A binder has to persuade a protein surface to give up its water. On a YgiT-type zinc finger protein from Archaea, whose sequence mixes many charged residues with hydrophobic ones, that is a problem of balance: covering nonpolar groups is generally favorable, while burying a charge or a hydrogen-bonding group without a partner is costly.

Target sequence: MEKCDECKTGTIQNKEVEYILLGKNLGQYPAMVCNSCGQTLYTADVLDQVEAKARKLGIWGLAAKTRIGTSGNALDVKLPKAITNFLKLEKGQEVLIEPVDEKRFQVAIIR

Starting design, a helical minibinder of 74 residues: DEVRILQMFNRFMRREIEEYADDPEARAELEEFRRSGAARFARRAQSARRPMTDDELMRLFRRRVERALRRARQ

Backbone model:
């Protein structure tokens, strides 16, 4: 049993864990988990399986770099198709936009 | 000793990500690199004809982080 090098008090244990990505449960996978601080490690084979599952569900790698544009006198940002598909957004959907900090804002869907 | 190598990489990456906390693009790239790269490095090191030393592993980790950061800046 390997000692956890993060917290230095626990030990790394093999266990099955749920893998949650963007709120979706991709299933259970073998992991190596510290029994004290919860550090979780995955093998390459497991991460390949998680990626394959996420790609099949259309939720892998949804981050997209884009640029601020304009619409009339206002600034806008175009939402990538993959994100609008994941969120099931349609024209007219009400959202709340608010700053998070000096570098980020977030958009919450009002349902 | 896959677990040991994974812990070394995870700890190295945690420090790197903290160093770029104020750079969201670099941070996003490093988080993606941590998720996708760690276990592949561990597998490669274990399958080598000669085991890699810790120093060799750390140099490999650093080289790959530098490559990832260059991509994020361009």
């Amino acid at each position: 049993m390997e000692k956890c090098d993060e917290c230095k008090t626990g030990t790394i244990q093999n266990k099955e864990v749920e893998y949650i990505l963007l709120g979706k449960n991709l299933g259970q996978y073998p992991a190596m988990v510290c029994n004290s601080c919860g550090q979780t490690l995955y093998t390459a084979d497991v991460l390949d399986q998680v990626e394959a599952k996420a790609r099949k569900l259309g939720i892998w790698g949804l981050a997209a770099k884009t640029r601020i544009g304009t619409s009339g006198n206002a600034l806008d940002v175009k939402l990538p198709k993959a994100i609008t598909n994941f969120l099931k957004l349609e024209k007219g959907q009400e959202v709340l936009i608010e700053p998070v900090d000096e570098k980020r804002f977030q958009v919450a869907i009002i349902r | 000793d896959e677990v040991r190598i994974l812990q070394m990489f995870n700890r190295f990456m945690r420090r790197e990500i903290e160093e770029y906390a104020d750079d969201p693009e670099a941070r996003a790239e490093l988080e993606e690199f941590r998720r996708s790269g760690a276990a592949r490095f561990a597998r490669r090191a274990q399958s080598a004809r000669r085991p890699m030393t810790d120093d060799e592993l750390m140099r490999l980790f650093r080289r790959r982080v530098e490559r990832a950061l260059r991509r994020a800046r361009q």

All structures and binding effects here come from computational prediction, and none is measured. The starting design has no reliably predicted position on the target. Each variant edits the working design, meaning the best binder so far, and is compared with it.

The first variant is R4K/R35M, and its predicted effect is positive. The binder now takes up a defined position, with M35 on its second helix lying against the target's Y19, L47 and W60, while K4 on its first helix finds no lasting partner. Methionine plausibly suits this hydrophobic patch better than charged arginine, although the two edits cannot be separated. Both enter the working design.

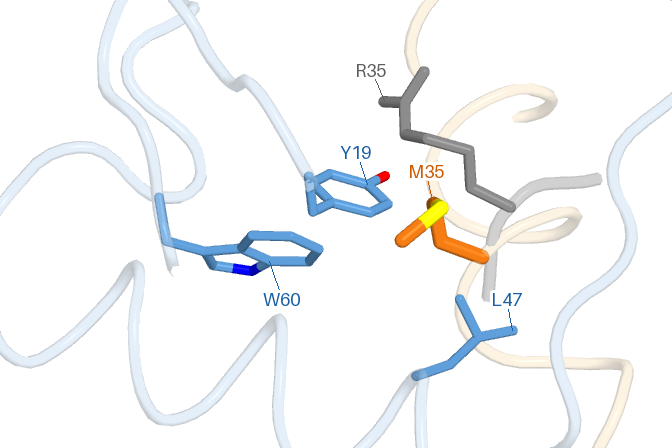
R35M beside target Y19, L47 and W60, with the old side chain in gray, the new one in orange and target residues in blue. Here and below, any dashes link polar atoms that lie close in one sampled model; some don't hold up in repeat predictions, and the text doesn't count them.

Q46R, on helix 2, is expected to hurt. The glutamine has no persistent contact to lose, yet with arginine the binder's placement becomes uncertain. The contacts do not explain this, and Q46 stays.

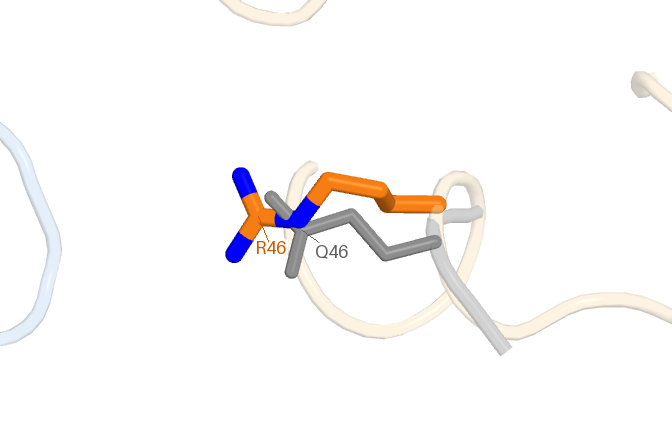
Q46R, with no target residue near enough to draw.

For A42S, also on helix 2, the predicted effect is strongly positive. Alanine makes no stable contact, whereas serine rests against target T43 and A44 and hydrogen-bonds to the backbone of A44. A small hydroxyl probably helps fix the helix in place, outweighing the packing lost between binder Q7 and target L41 and between binder M35 and target W60. S42 is carried forward.

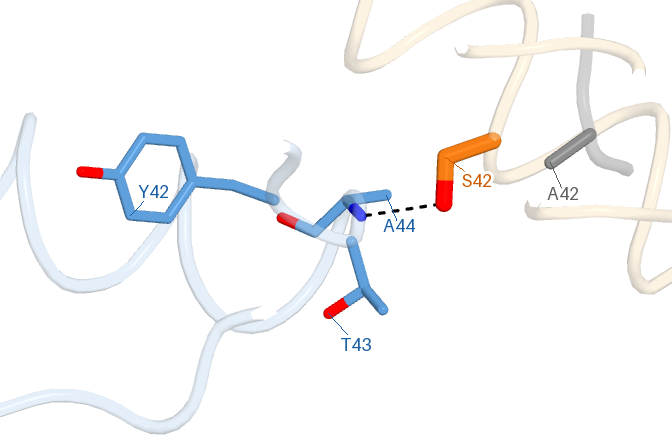
A42S with target Y42, T43 and A44.

Q7M/M35R is expected to hurt badly. On helix 1, Q7 hydrogen-bonds to target Q39 and to the backbone of target K3 and D5. Methionine keeps the packing against target C4, D5 and I12 but cannot replace those bonds. Position 35 meanwhile trades target L47 for W60 and returns a charge to the hydrophobic patch. Either change could be costly, and a new bond from binder R11 to the target's D5 backbone does not rescue the pair.

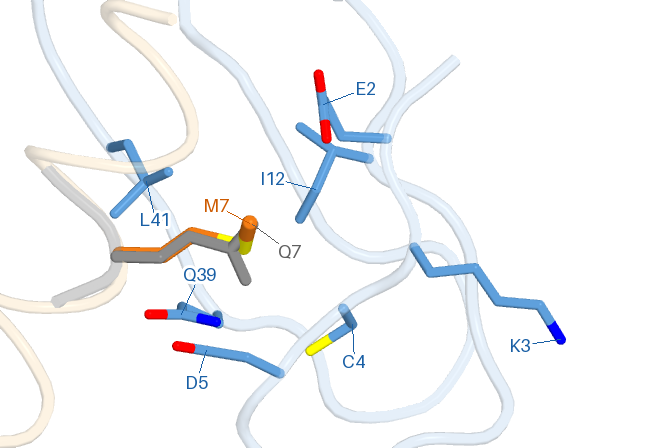
Q7M among target K3, C4, D5, I12 and Q39.

V3G/E25L has a large negative predicted effect. V3 on helix 1 fits against target E2 and I12, while glycine only grazes target E2 and L41 and generally destabilizes helices. On helix 2, leucine cannot keep the salt bridge from E25 to target K65. Both losses may matter, and neither edit is kept.

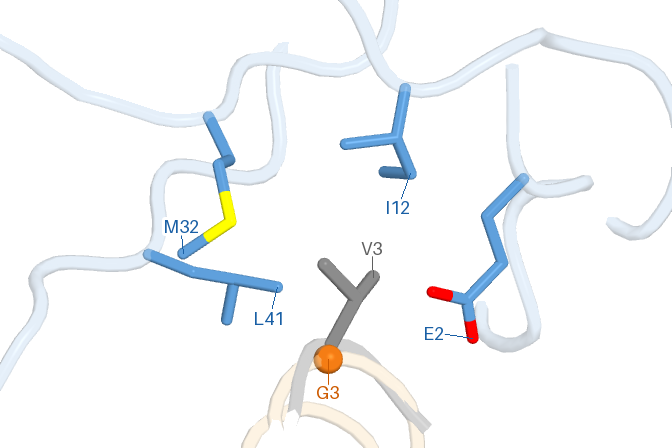
V3G with target E2, I12, M32 and L41.

With A39L/S42D, the predicted effect is strongly negative. Binder A39 sits against target A44 and L47, a helical turn from the hydrogen bond made by S42, and after the edits no dependable binding position remains. Leucine may crowd this close approach, or aspartate may fail to stand in for the hydroxyl. The pair is dropped.

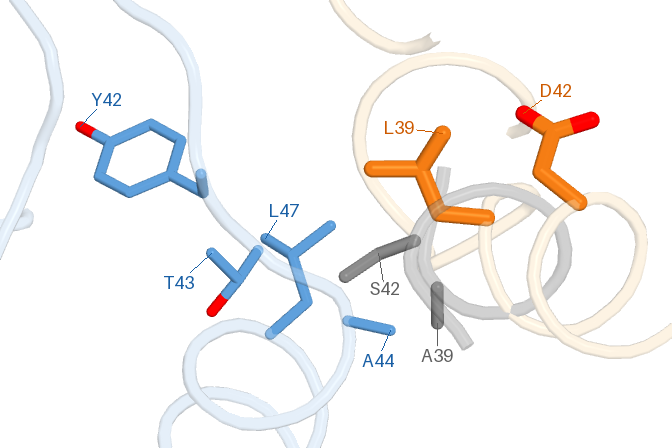
A39L/S42D with target Y42, T43, A44 and L47.

R43Q is expected to hurt considerably. This helix 2 arginine lies against target A44 and forms a salt bridge with target D48. With neutral glutamine the binder can no longer be placed reliably, which suggests that the charge pair helps anchor it. R43 stays.

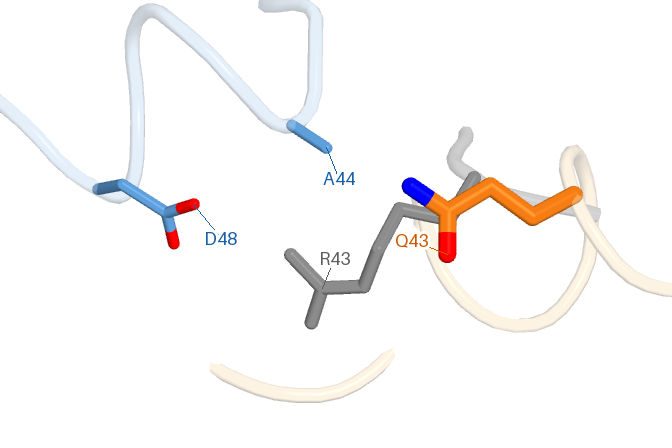
R43Q laid onto the earlier design's pose, with target A44 and D48.

The predicted effect of N10D/M35N is sharply negative. N10 on helix 1 hydrogen-bonds to target Q39 and leans on target L41, while M35 covers target L47. The variant has no well-defined position and is discarded. It brings a negative charge toward an acidic stretch of the target and a polar amide to the hydrophobic patch, and either could be responsible.

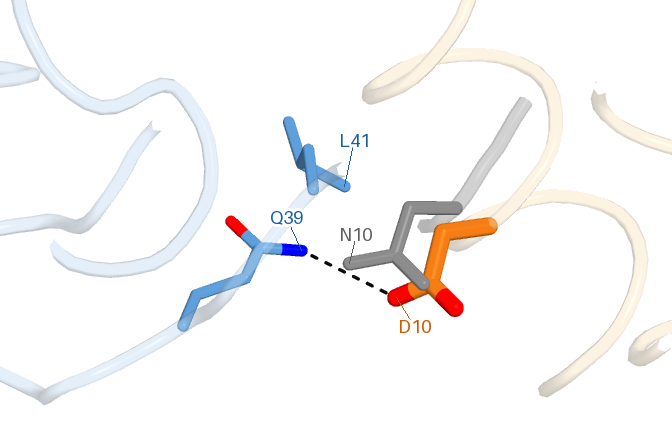
N10D with target Q39 and L41.

N10R/Q46N is expected to hurt a great deal. Arginine gives up the hydrogen bond to target Q39, but packs against it and L41 and gains a salt bridge to target E6. Shortening Q46 removes only a glancing contact with target T43. These modest changes do not readily explain so large a loss, and the working design stands.

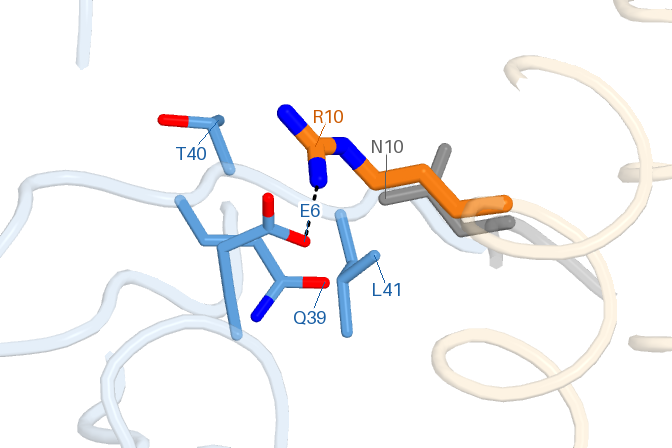
N10R with target E6, Q39, T40 and L41.

For S42Y/A72W, the predicted effect is large and negative. Tyrosine loses all of serine's contacts, and binder A39 comes away from target L47, as if the ring were too bulky for the spot. W72 on helix 3 gains a backbone hydrogen bond to target K65, and binder R43 gains a salt bridge to target D45, but these do not compensate. Neither edit is retained.

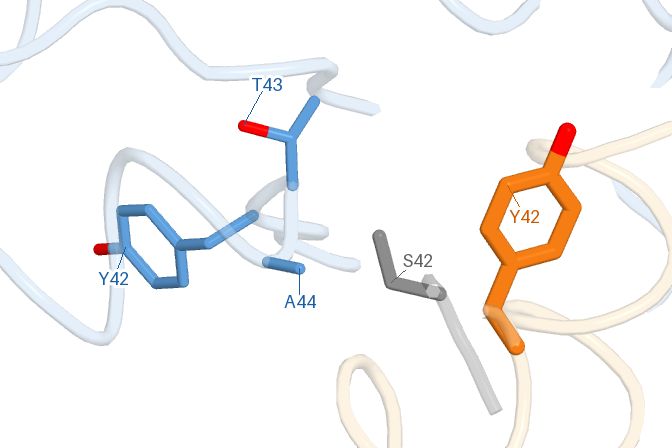
S42Y with target Y42, T43 and A44.

R43I is expected to hurt severely. Isoleucine keeps neither the salt bridge to target D48 nor any other lasting contact, and the interface shifts. Binder R40 moves onto target Y42, A44 and L47, binder A39 leaves the latter two, and binder L6 leaves target L41. With a polar and a hydrophobic replacement both rejected, arginine's charge and reach look important.

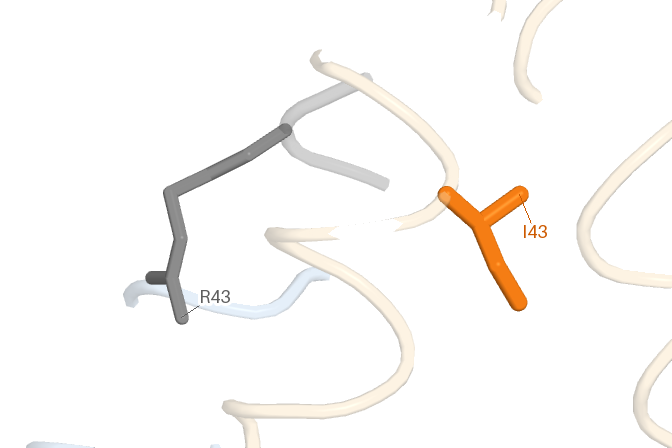
R43I with the old binder laid onto the new pose and no target residue near enough to draw.

A38V, on helix 2, has a strongly negative predicted effect. Alanine only brushes target L47, yet valine leaves the binder without a settled position. A light contact need not mean spare room: the branched side chain may crowd the interface or weaken the helix. A38 stays.

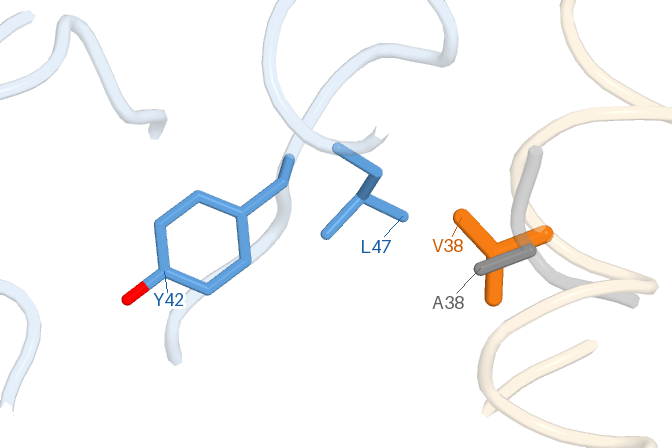
A38V with target Y42 and L47.

M35F is expected to help. In the working design methionine reaches only target L47, whereas phenylalanine spreads across target L47, V50, E51 and W60. The broad, rigid ring probably covers this largely nonpolar patch more completely. Because the edit comes alone, the gain can be assigned to it, and F35 joins the working design.

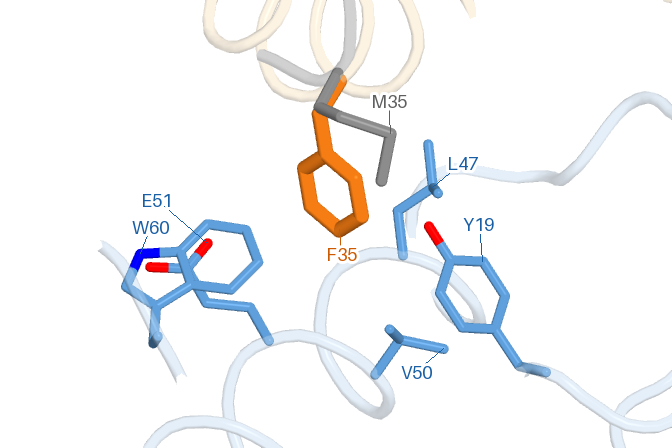
M35F with target Y19, L47, V50, E51 and W60.

The predicted effect of M8G is about neutral. Neither residue at this helix 1 position holds a contact with the target, which fits the outcome. M8 is retained.

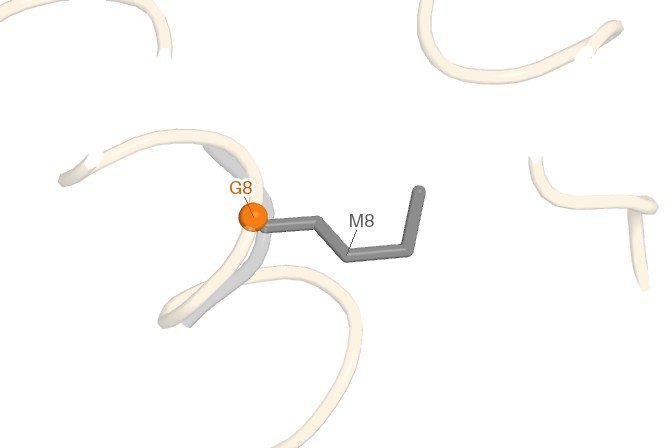
M8G, with no target residue close enough to show.

N10R/Q46R is expected to make little difference. R10 again exchanges the hydrogen bond to target Q39 for a salt bridge to target E6, and R46 replaces a faint touch on target T43 with a salt bridge to target D45. Such charge pairs may barely repay the cost of shedding water. Both edits appeared earlier in unfavorable variants, so their effects may depend on the surrounding sequence. Neither is adopted.

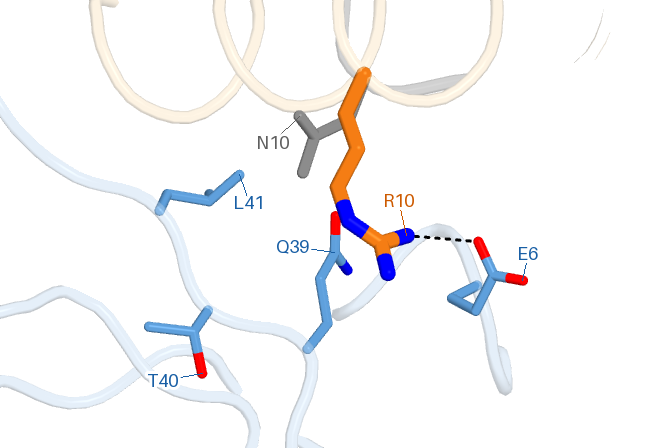
N10R near target E6, Q39, T40 and L41.

With N10R/R64E, predicted binding is essentially unchanged. R10 makes the same exchange as before, and position 64 on helix 3 has no regular target partner with either charge. Arginine thus seems tolerated at position 10 in this background, without a clear advantage, and the pair is not kept.

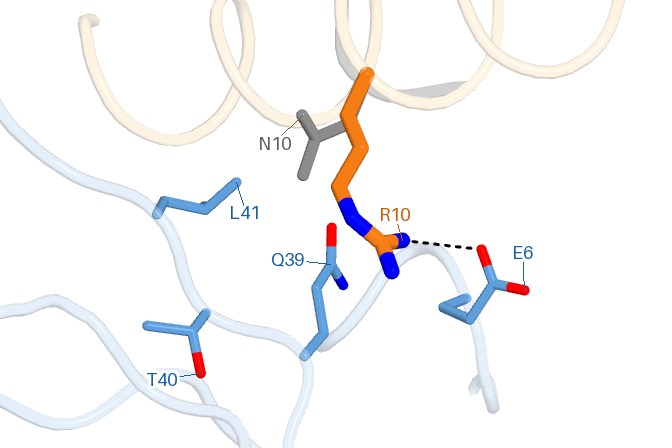
N10R alongside target E6, Q39, T40 and L41.

A72V is expected neither to help nor to hurt appreciably. Helix 3 loses a marginal contact with target K65, while binder E25 gains packing against that lysine. The changes are small, and A72 stays.

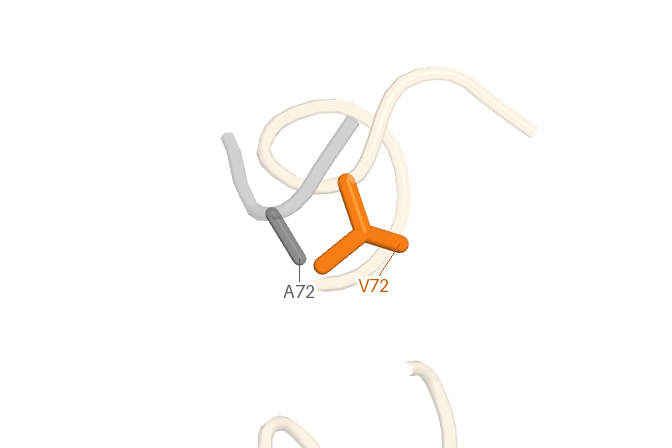
A72V, with no target residue within drawing range.

The best design overall carries R4K/R35F/A42S relative to the start. Its predicted binding is far better, and its interface is modelled with confidence.

Final sequence: DEVKILQMFNRFMRREIEEYADDPEARAELEEFRFSGAARFSRRAQSARRPMTDDELMRLFRRRVERALRRARQ

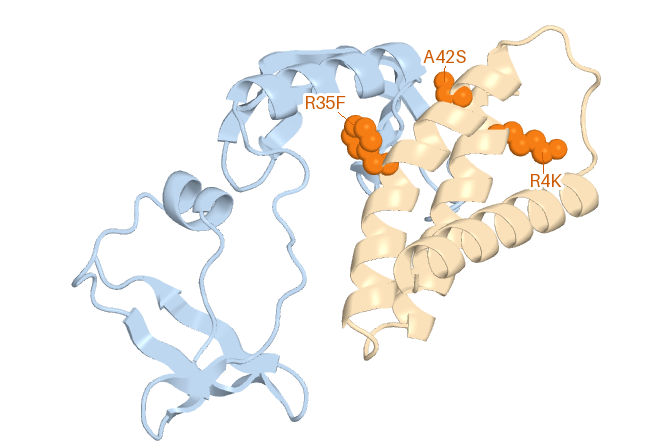
The final complex, with the target in pale blue, the binder in pale orange and the side chains changed by R4K/R35F/A42S as orange spheres.

The predictions favor a binder that meets this target with two helices. On helix 2, they favor a large hydrophobic side chain at position 35, phenylalanine being the best tried, against target L47, V50 and W60. They also favor a small hydrogen-bonding serine at 42 for the backbone of target A44, and arginine at 43 for target D48. Alanine is preferred to valine at 38, and probably suits 39 as well.

On helix 1, where the evidence for contact positions comes from paired edits, the predictions favor keeping V3 for packing and Q7 for hydrogen bonds to the target backbone, with asparagine or, in some backgrounds, arginine at 10. Salt bridges from binder R11, R14 and E25 to target D5, E6 and K65, respectively, add to the modelled interface, though none is tested alone. The changes to avoid appear to be extra bulk at 38, 39 and 42, polar or charged residues at 35, and loss of the positive charge at 43. Additional salt bridges bring no clear predicted gain.